# Designing a minibinder for an amino acid transporter's binding protein

A surface that mixes charged and greasy side chains poses a double problem. A binder must cover the nonpolar patches while replacing the water it strips from nearby polar groups with partners of its own. Here a 63-residue minibinder faced such a surface on an amino acid ABC transporter substrate-binding protein from Bacillota. None of these binders was made or tested; all structures and binding effects were computed.

Target sequence: MKFKKYLKLAAVGLASITILSACGSNDDTSAGTSTKSNGDVRKVKVAYDQASKPISWQDEKGNATGYDVEVMKLVDELLPEYEFEYVGTTSDDLLIGVEQGKYQVGVKNAFWTEERTAKFIFPQEFLGLSSTGLVLKKENEQIKSLEDFASAELSLAPIAANNAQYTIIDEYNKENPDNPVKLEAGDAFTVDVVQWVNEGRVDGGITLEGVFEKQVLAEDGPYYNLKDEVVYNEFAVIKTWPLFNKKEQEFADAYDKAIKQLKEQKKTSELSTEFYGRDLFEVLDSVKR

Starting binder: MTVTEEEARRLLEEFREAHDTFDLVAFQEWMALAPPELSPAERIVAYLERMEAIIERHERERR

Modelled complex:
Amino acid sequence: MKFKKYLKLAAVGLASITILSACGSNDDTSAGTSTKSNGDVRKVKVAYDQASKPISWQDEKGNATGYDVEVMKLVDELLPEYEFEYVGTTSDDLLIGVEQGKYQVGVKNAFWTEERTAKFIFPQEFLGLSSTGLVLKKENEQIKSLEDFASAELSLAPIAANNAQYTIIDEYNKENPDNPVKLEAGDAFTVDVVQWVNEGRVDGGITLEGVFEKQVLAEDGPYYNLKDEVVYNEFAVIKTWPLFNKKEQEFADAYDKAIKQLKEQKKTSELSTEFYGRDLFEVLDSVKR
Amino acid sequence: MTVTEEEARRLLEEFREAHDTFDLVAFQEWMALAPPELSPAERIVAYLERMEAIIERHERERR
Repeated sequence: MKFKKYLKLAAVGLASITILSACGSNDDTSAGTSTKSNGDVRKVKVAYDQASKPISWQDEKGNATGYDVEVMKLVDELLPEYEFEYVGTTSDDLLIGVEQGKYQVGVKNAFWTEERTAKFIFPQEFLGLSSTGLVLKKENEQIKSLEDFASAELSLAPIAANNAQYTIIDEYNKENPDNPVKLEAGDAFTVDVVQWVNEGRVDGGITLEGVFEKQVLAEDGPYYNLKDEVVYNEFAVIKTWPLFNKKEQEFADAYDKAIKQLKEQKKTSELSTEFYGRDLFEVLDSVKR
Repeated sequence: MTVTEEEARRLLEEFREAHDTFDLVAFQEWMALAPPELSPAERIVAYLERMEAIIERHERERR
């Protein structure tokens, strides 16, 4: 057990714990669960990131909602053999709790990575979609694509090689060998995209629309003072997935059957429009993964 | 209290080697959303503190 040596080092650290109180209700109260059969119903815990509006959050009445959650509610309606209990928590608790089986499935706008396939079951059907794009200074707002970025010979902040965004750019470069984006692989975890762009350290960086909204556009965001100085220009959408515990293949298969039906009925498109303001499933048809 | 970036990176690598729970994408999301007044080294240390607390809690609950 090597856990405690890090605690000793951490005790010297800063006490500024972000007061994102995961005021997670630990009540496990499943609101809105309705007409399930009583005798053979399996109860499962669906963990969600409770502070990730509009993807997932806990509303003022304490109810779980957001795109990821509302899709899962529709899945539950199609699976009378299951009763979903929604557990609001933090992103990291969700990942650990799903891996260890505290939660049977987690939803957090999660991306596929090869590393995650060792710890979780990814189903066949993705849950949703997330916008990704370029953060640029406003004077570069005319840069609307990877092709524009490359043609202008702009510098890009480093991206980790096993990131979905890295893969998208790498695929663009393979298709456009005469006009590549300079893509530096490596350890990029100390990069602050908005700060580096604002300071001119790089010309652009890659982020998610939701991250840009939280950092720059939200009034309580750390870079709200830059909302008129930097812009976000989308260039792709990325598939997002529920993460199932490794023992939950049967549950993942049931999810696949249900969500495939919901997609055929355009229910996920309707929820995308409701929560994101547009149907990201139409955008996906123009972007190959 | 002033951990250098090199020391913070070493602690992170020790954590990654000791724990299969490390998730690179989740770590990068933390680094992007951490309070901007924290240096990169401070963000790493805060992440490790948070992860150790979460891991310890889950370990207690499994007992």

Each variant was built on, and compared with, the template, meaning the best design up to that point.

## 1. E5Q and R43K

Binder E5, in helix 1, grazed target T190, while R43, in helix 3, formed a salt bridge with target D192. My read of the prediction was probably no real difference in affinity. The pose shifted, Q5 brushed target D187 and T190, and K43 found no steady partner. The bridge appeared dispensable, and the template stayed.

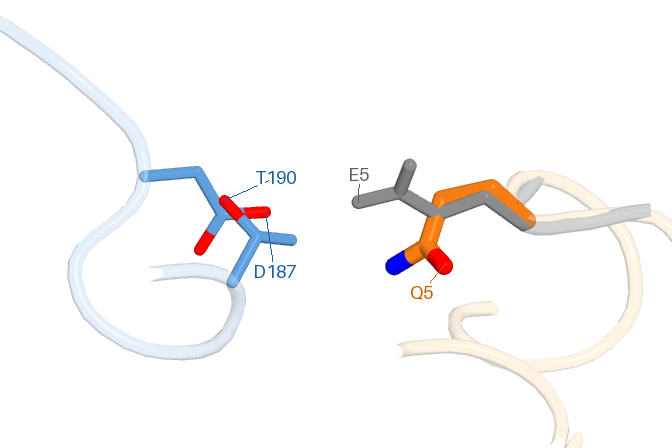
E5Q near target D187 and T190, with the old side chain gray, the new one orange and target residues blue. Only one of the repeated predictions is pictured each time, with dashes for its possible hydrogen bonds; a bond that most other predictions lack is treated as absent in the text.

## 2. E29K and M31L

In binder helix 2, E29 paired with target K108, and M31 skimmed target F189. Predicted binding was worse than the template's, so the variant was dropped. L31 packed on F189, while K29 lay against target V211 without the salt bridge. Reversing a charge near a lysine plausibly hurt, though the changes were not separated.

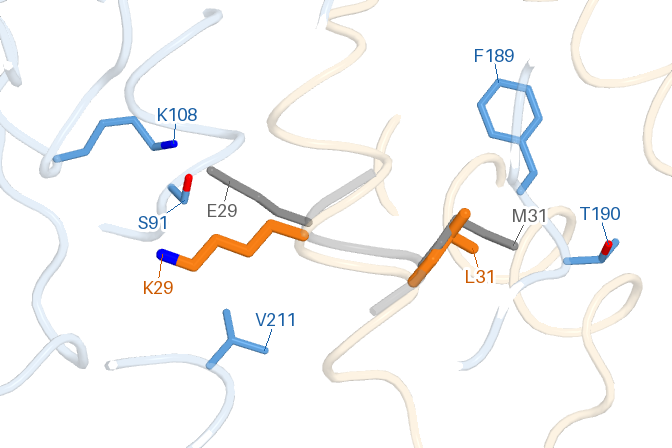
E29K and M31L with target S91, K108, F189, T190 and V211.

## 3. M31L and H58Y

Binder M31 had only slight contact with target F189; H58, in helix 3, hydrogen-bonded to target D93 and rested on I96. With these changes, the modelled complex seemed more tightly bound, and the variant became the template.

L31 again packed on F189. Y58 kept the hydrogen bond and spread across target D93, I96, G97, Q100 and K102. Binder Y47 and R62 gained hydrogen bonds to target D92 and Q100, respectively, while R43 lost its bridge. Tyrosine's larger ring and polar tip probably suited this mixed patch, but leucine may have shared the credit.

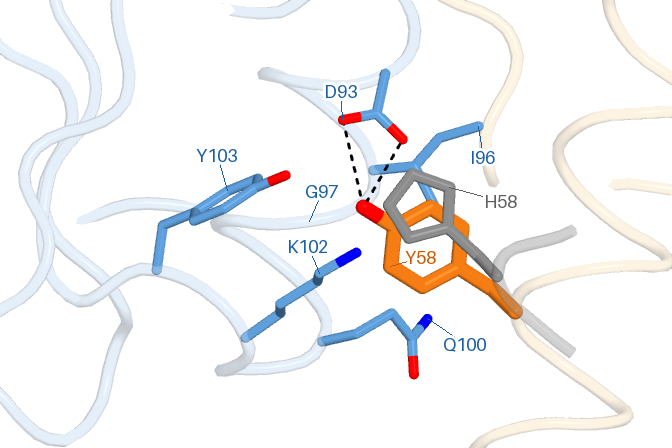
H58Y with target D93, I96, G97, Q100, K102 and Y103.

## 4. E42F and I44A

In binder helix 3, E42 had no steady partner and I44 lightly touched target F189. I read the prediction as a large loss in affinity, and neither change was kept. F42 reached target A10 and L14, and A44 packed on F189, but the pose moved and binder L31 left that ring. Shrinking I44 may have undermined the nonpolar cluster, or F42 may have favored a poorer placement.

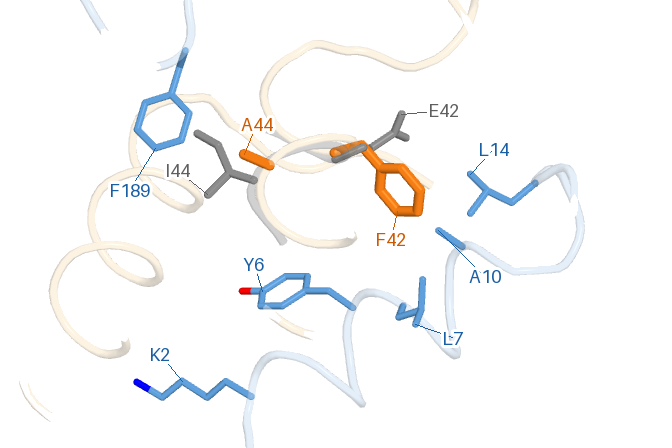
E42F and I44A with target Y6, L7, A10, L14 and F189.

## 5. L38R

Binder L38 sat in a loop without steady target contact. Binding was computed to be worse than that of the template, which was retained. R38 also lacked a partner, while the pose shifted and binder P36 met target Y223. These contacts did not explain the loss.

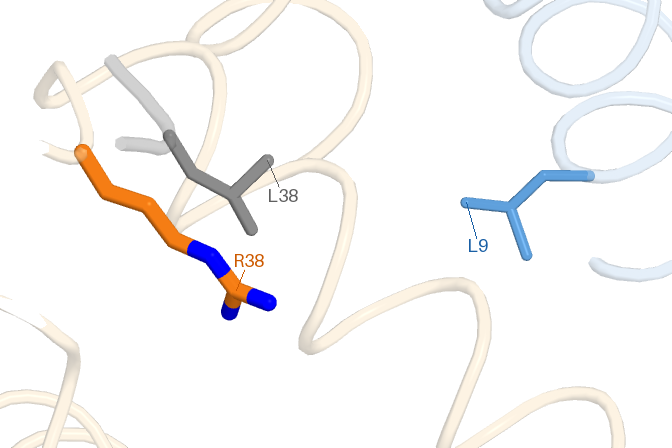
L38R near target L9.

## 6. L12V

Binder L12, in helix 1, packed on target F189. With valine there, the modelled complex seemed about as tightly bound, and the template stood. V12 still reached F189 in a shifted pose that restored the binder's R43 bridge. A smaller nonpolar side chain apparently sufficed.

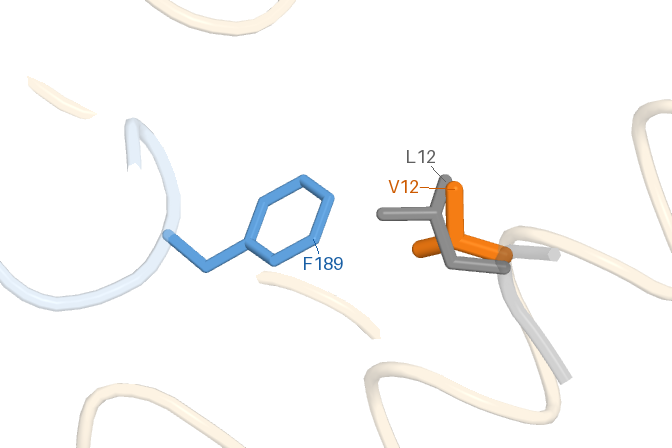
L12V beside target F189.

## 7. D20W and Y58F

The backbone of binder loop residue D20 hydrogen-bonded to target K119, and Y58 bonded to target D93 amid broad packing. The prediction pointed to a steep drop in affinity, and the pair was discarded.

W20 kept the backbone bond and packed on target E99 and Q100. F58 retained most of its packing but lost the D93 bond and Q100 contact, and binder Y47 left target D92. The missing hydroxyl was a plausible cause, although a bulky tryptophan among polar groups could also have been costly.

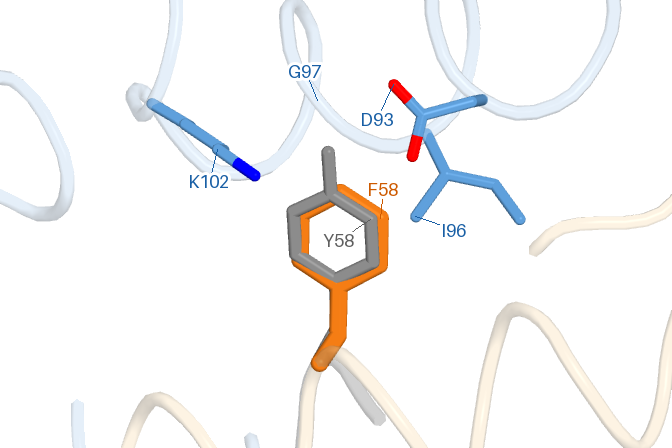
Y58F with target D93, I96, G97 and K102, the old binder laid onto the new pose.

## 8. R62E

Near the binder's C-terminus, R62 hydrogen-bonded to target Q100. Predicted binding after the change was on par with the template's, so it was not adopted. E62 packed on target I19 instead. The original bond, at a helix end, probably contributed little.

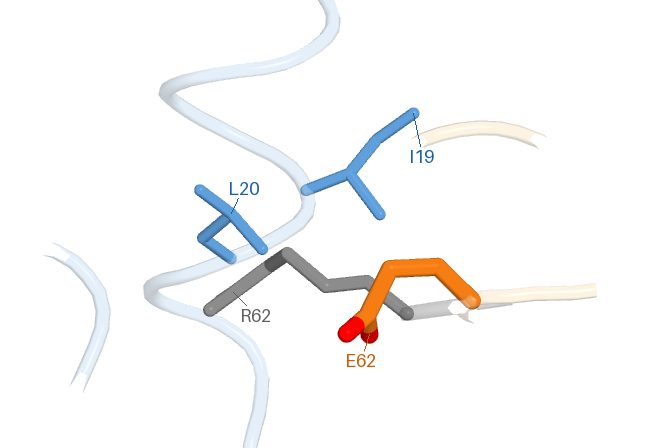
R62E near target I19 and L20, the old binder laid onto the new pose.

## 9. E61D and R62E

Binder E61 formed a salt bridge with target K102, next to the bond from R62 to target Q100. With both changed, the computed complex seemed just as tightly bound, and the template remained. Neither new residue held a steady contact. Water may have satisfied these peripheral groups about as well as the binder had.

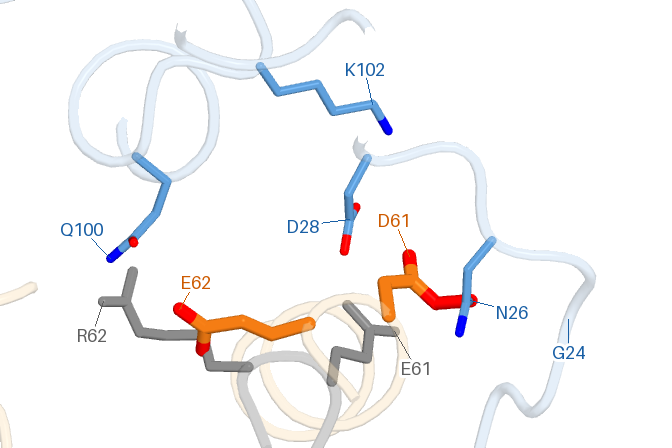
E61D and R62E with target G24, N26, D28, Q100 and K102.

## 10. R9I

Binder R9, in helix 1, bridged to target D187 and lay against F189. My read of the model was probably no real change in affinity, leaving the template in place. I9 merely grazed D187, suggesting that this salt bridge was also optional.

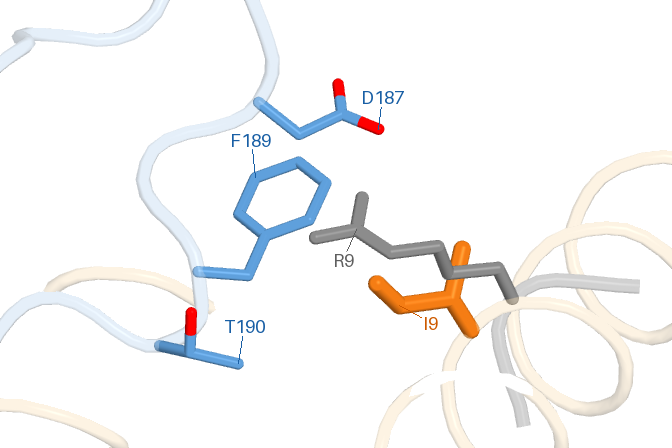
R9I with target D187, F189 and T190.

## 11. E42M and R57F

In binder helix 3, E42 had no steady contact, while R57 paired with target D93. Predicted binding was far worse than the template's, and the variant was rejected. No reliable pose emerged, so new contacts could not be assigned. Phenylalanine could not have replaced the charge pairing, but this was also another poor result with a nonpolar residue at binder position 42.

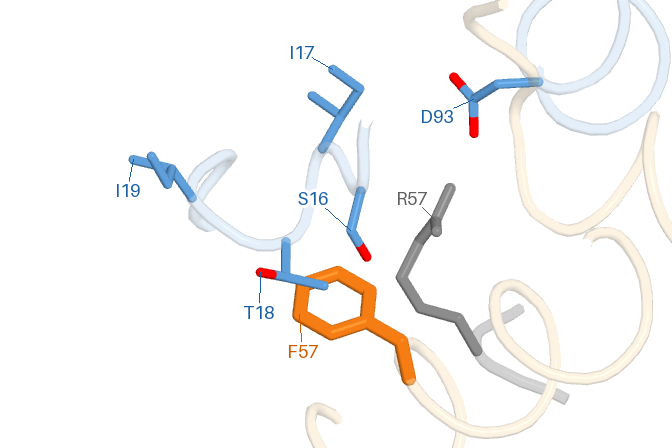
R57F with target S16, I17, T18, I19 and D93, the variant laid onto the earlier design's pose.

## 12. H19S and V25E

Binder loop residue H19 lacked a steady partner, and V25, in helix 2, packed on target R116. With these changes, the modelled complex seemed more tightly bound, and both entered the template.

S19 brushed target L9 and A10. E25 packed on target T113, R116 and N163 and hydrogen-bonded to the backbone of A164. The pose shifted, bringing binder L11 onto target F3 and taking binder Y47 off target D92. Glutamate's reach and carboxylate likely fitted this polar pocket better than valine, though its effect was not isolated.

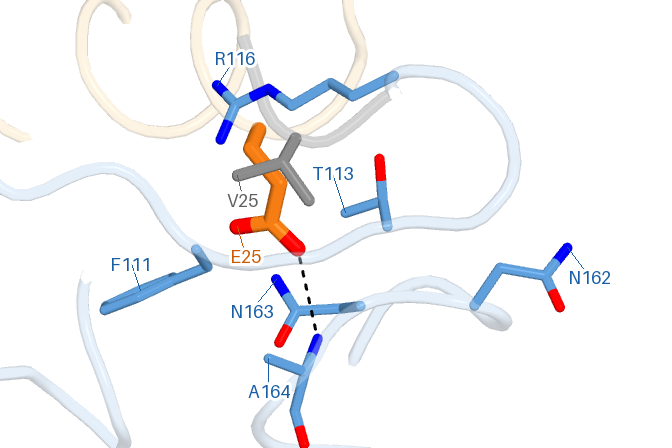
V25E with target F111, T113, R116, N162, N163 and A164.

## 13. A34Q

Binder A34 occupied a loop and made no steady target contact. I read the prediction as a loss in affinity, so alanine stayed. Q34 only skimmed target P222, while a shift in pose gained some contacts and broke others, including binder L33 against target V211. That rearrangement may have been the cost.

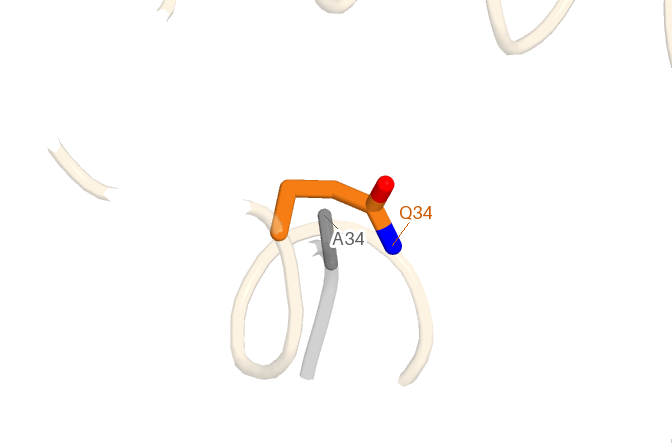
A34Q, with no target residue close enough to be drawn.

## 14. A26T

Binder A26, in helix 2, lay at the edge of contact with target D92, L95 and R116. Binding was predicted to be better than the template's, and the change was carried forward.

T26 packed on target S91 and L95 and hydrogen-bonded to K108 and R116. Farther away, binder L11 and E49 met target Y6. Threonine probably filled spare room while offering both a methyl for packing and a hydroxyl for the charged neighbors.

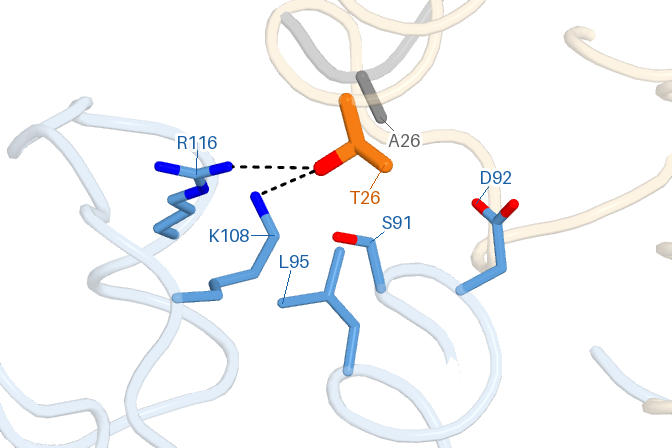
A26T with target S91, D92, L95, K108 and R116.

## 15. D23E and E59P

Binder loop residue D23 packed on target L95 and bridged to R116; E59, in helix 3, touched target S16. With these changes, the complex was predicted to be far more loosely bound, and the template was kept. The model gave no trustworthy pose. Proline may have disrupted the helix, or the longer acid may have fitted poorly beside R116.

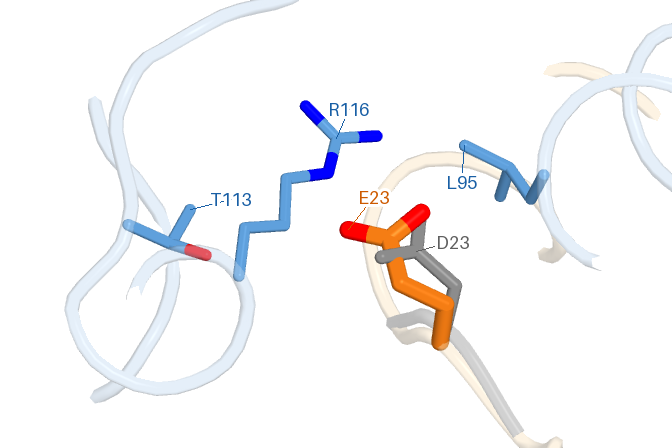
D23E with target L95, T113 and R116, the variant laid onto the earlier design's pose.

## What the target favored

The best design was variant 14, carrying H19S, V25E, A26T, M31L and H58Y. Its predicted binding was far better than the starting binder's, with a confidently modelled interface.

Final binder: MTVTEEEARRLLEEFREASDTFDLETFQEWLALAPPELSPAERIVAYLERMEAIIERYERERR

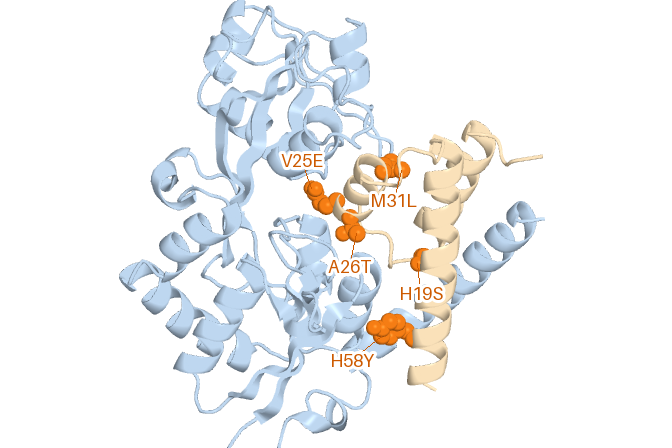
The final complex, target pale blue and binder pale orange, with side chains that differ from the start as orange spheres.

The predictions favored polar side chains that also packed well around target K108, R116 and A164. At the start of binder helix 2, that meant threonine at 26, the only gain traced to a single change, alongside acids at 23, 25 and 29. Target F189 was covered by nonpolar binder residues at 12, 27, 31 and 44, with valine tolerated at 12. Target D92, D93 and I96 were met by binder R50, I54, R57 and Y58, the last supplying both a ring and a hydrogen bond.

The polar contacts of binder positions 9, 43, 61 and 62 appeared expendable. The predictions disfavored the loop changes A34Q and L38R. More tentatively, since these came in pairs, they argued against a positive charge at binder position 29, nonpolar residues at 42, alanine at 44, phenylalanine at 57 or 58, tryptophan at 20, a longer acid at 23 and proline within helix 3.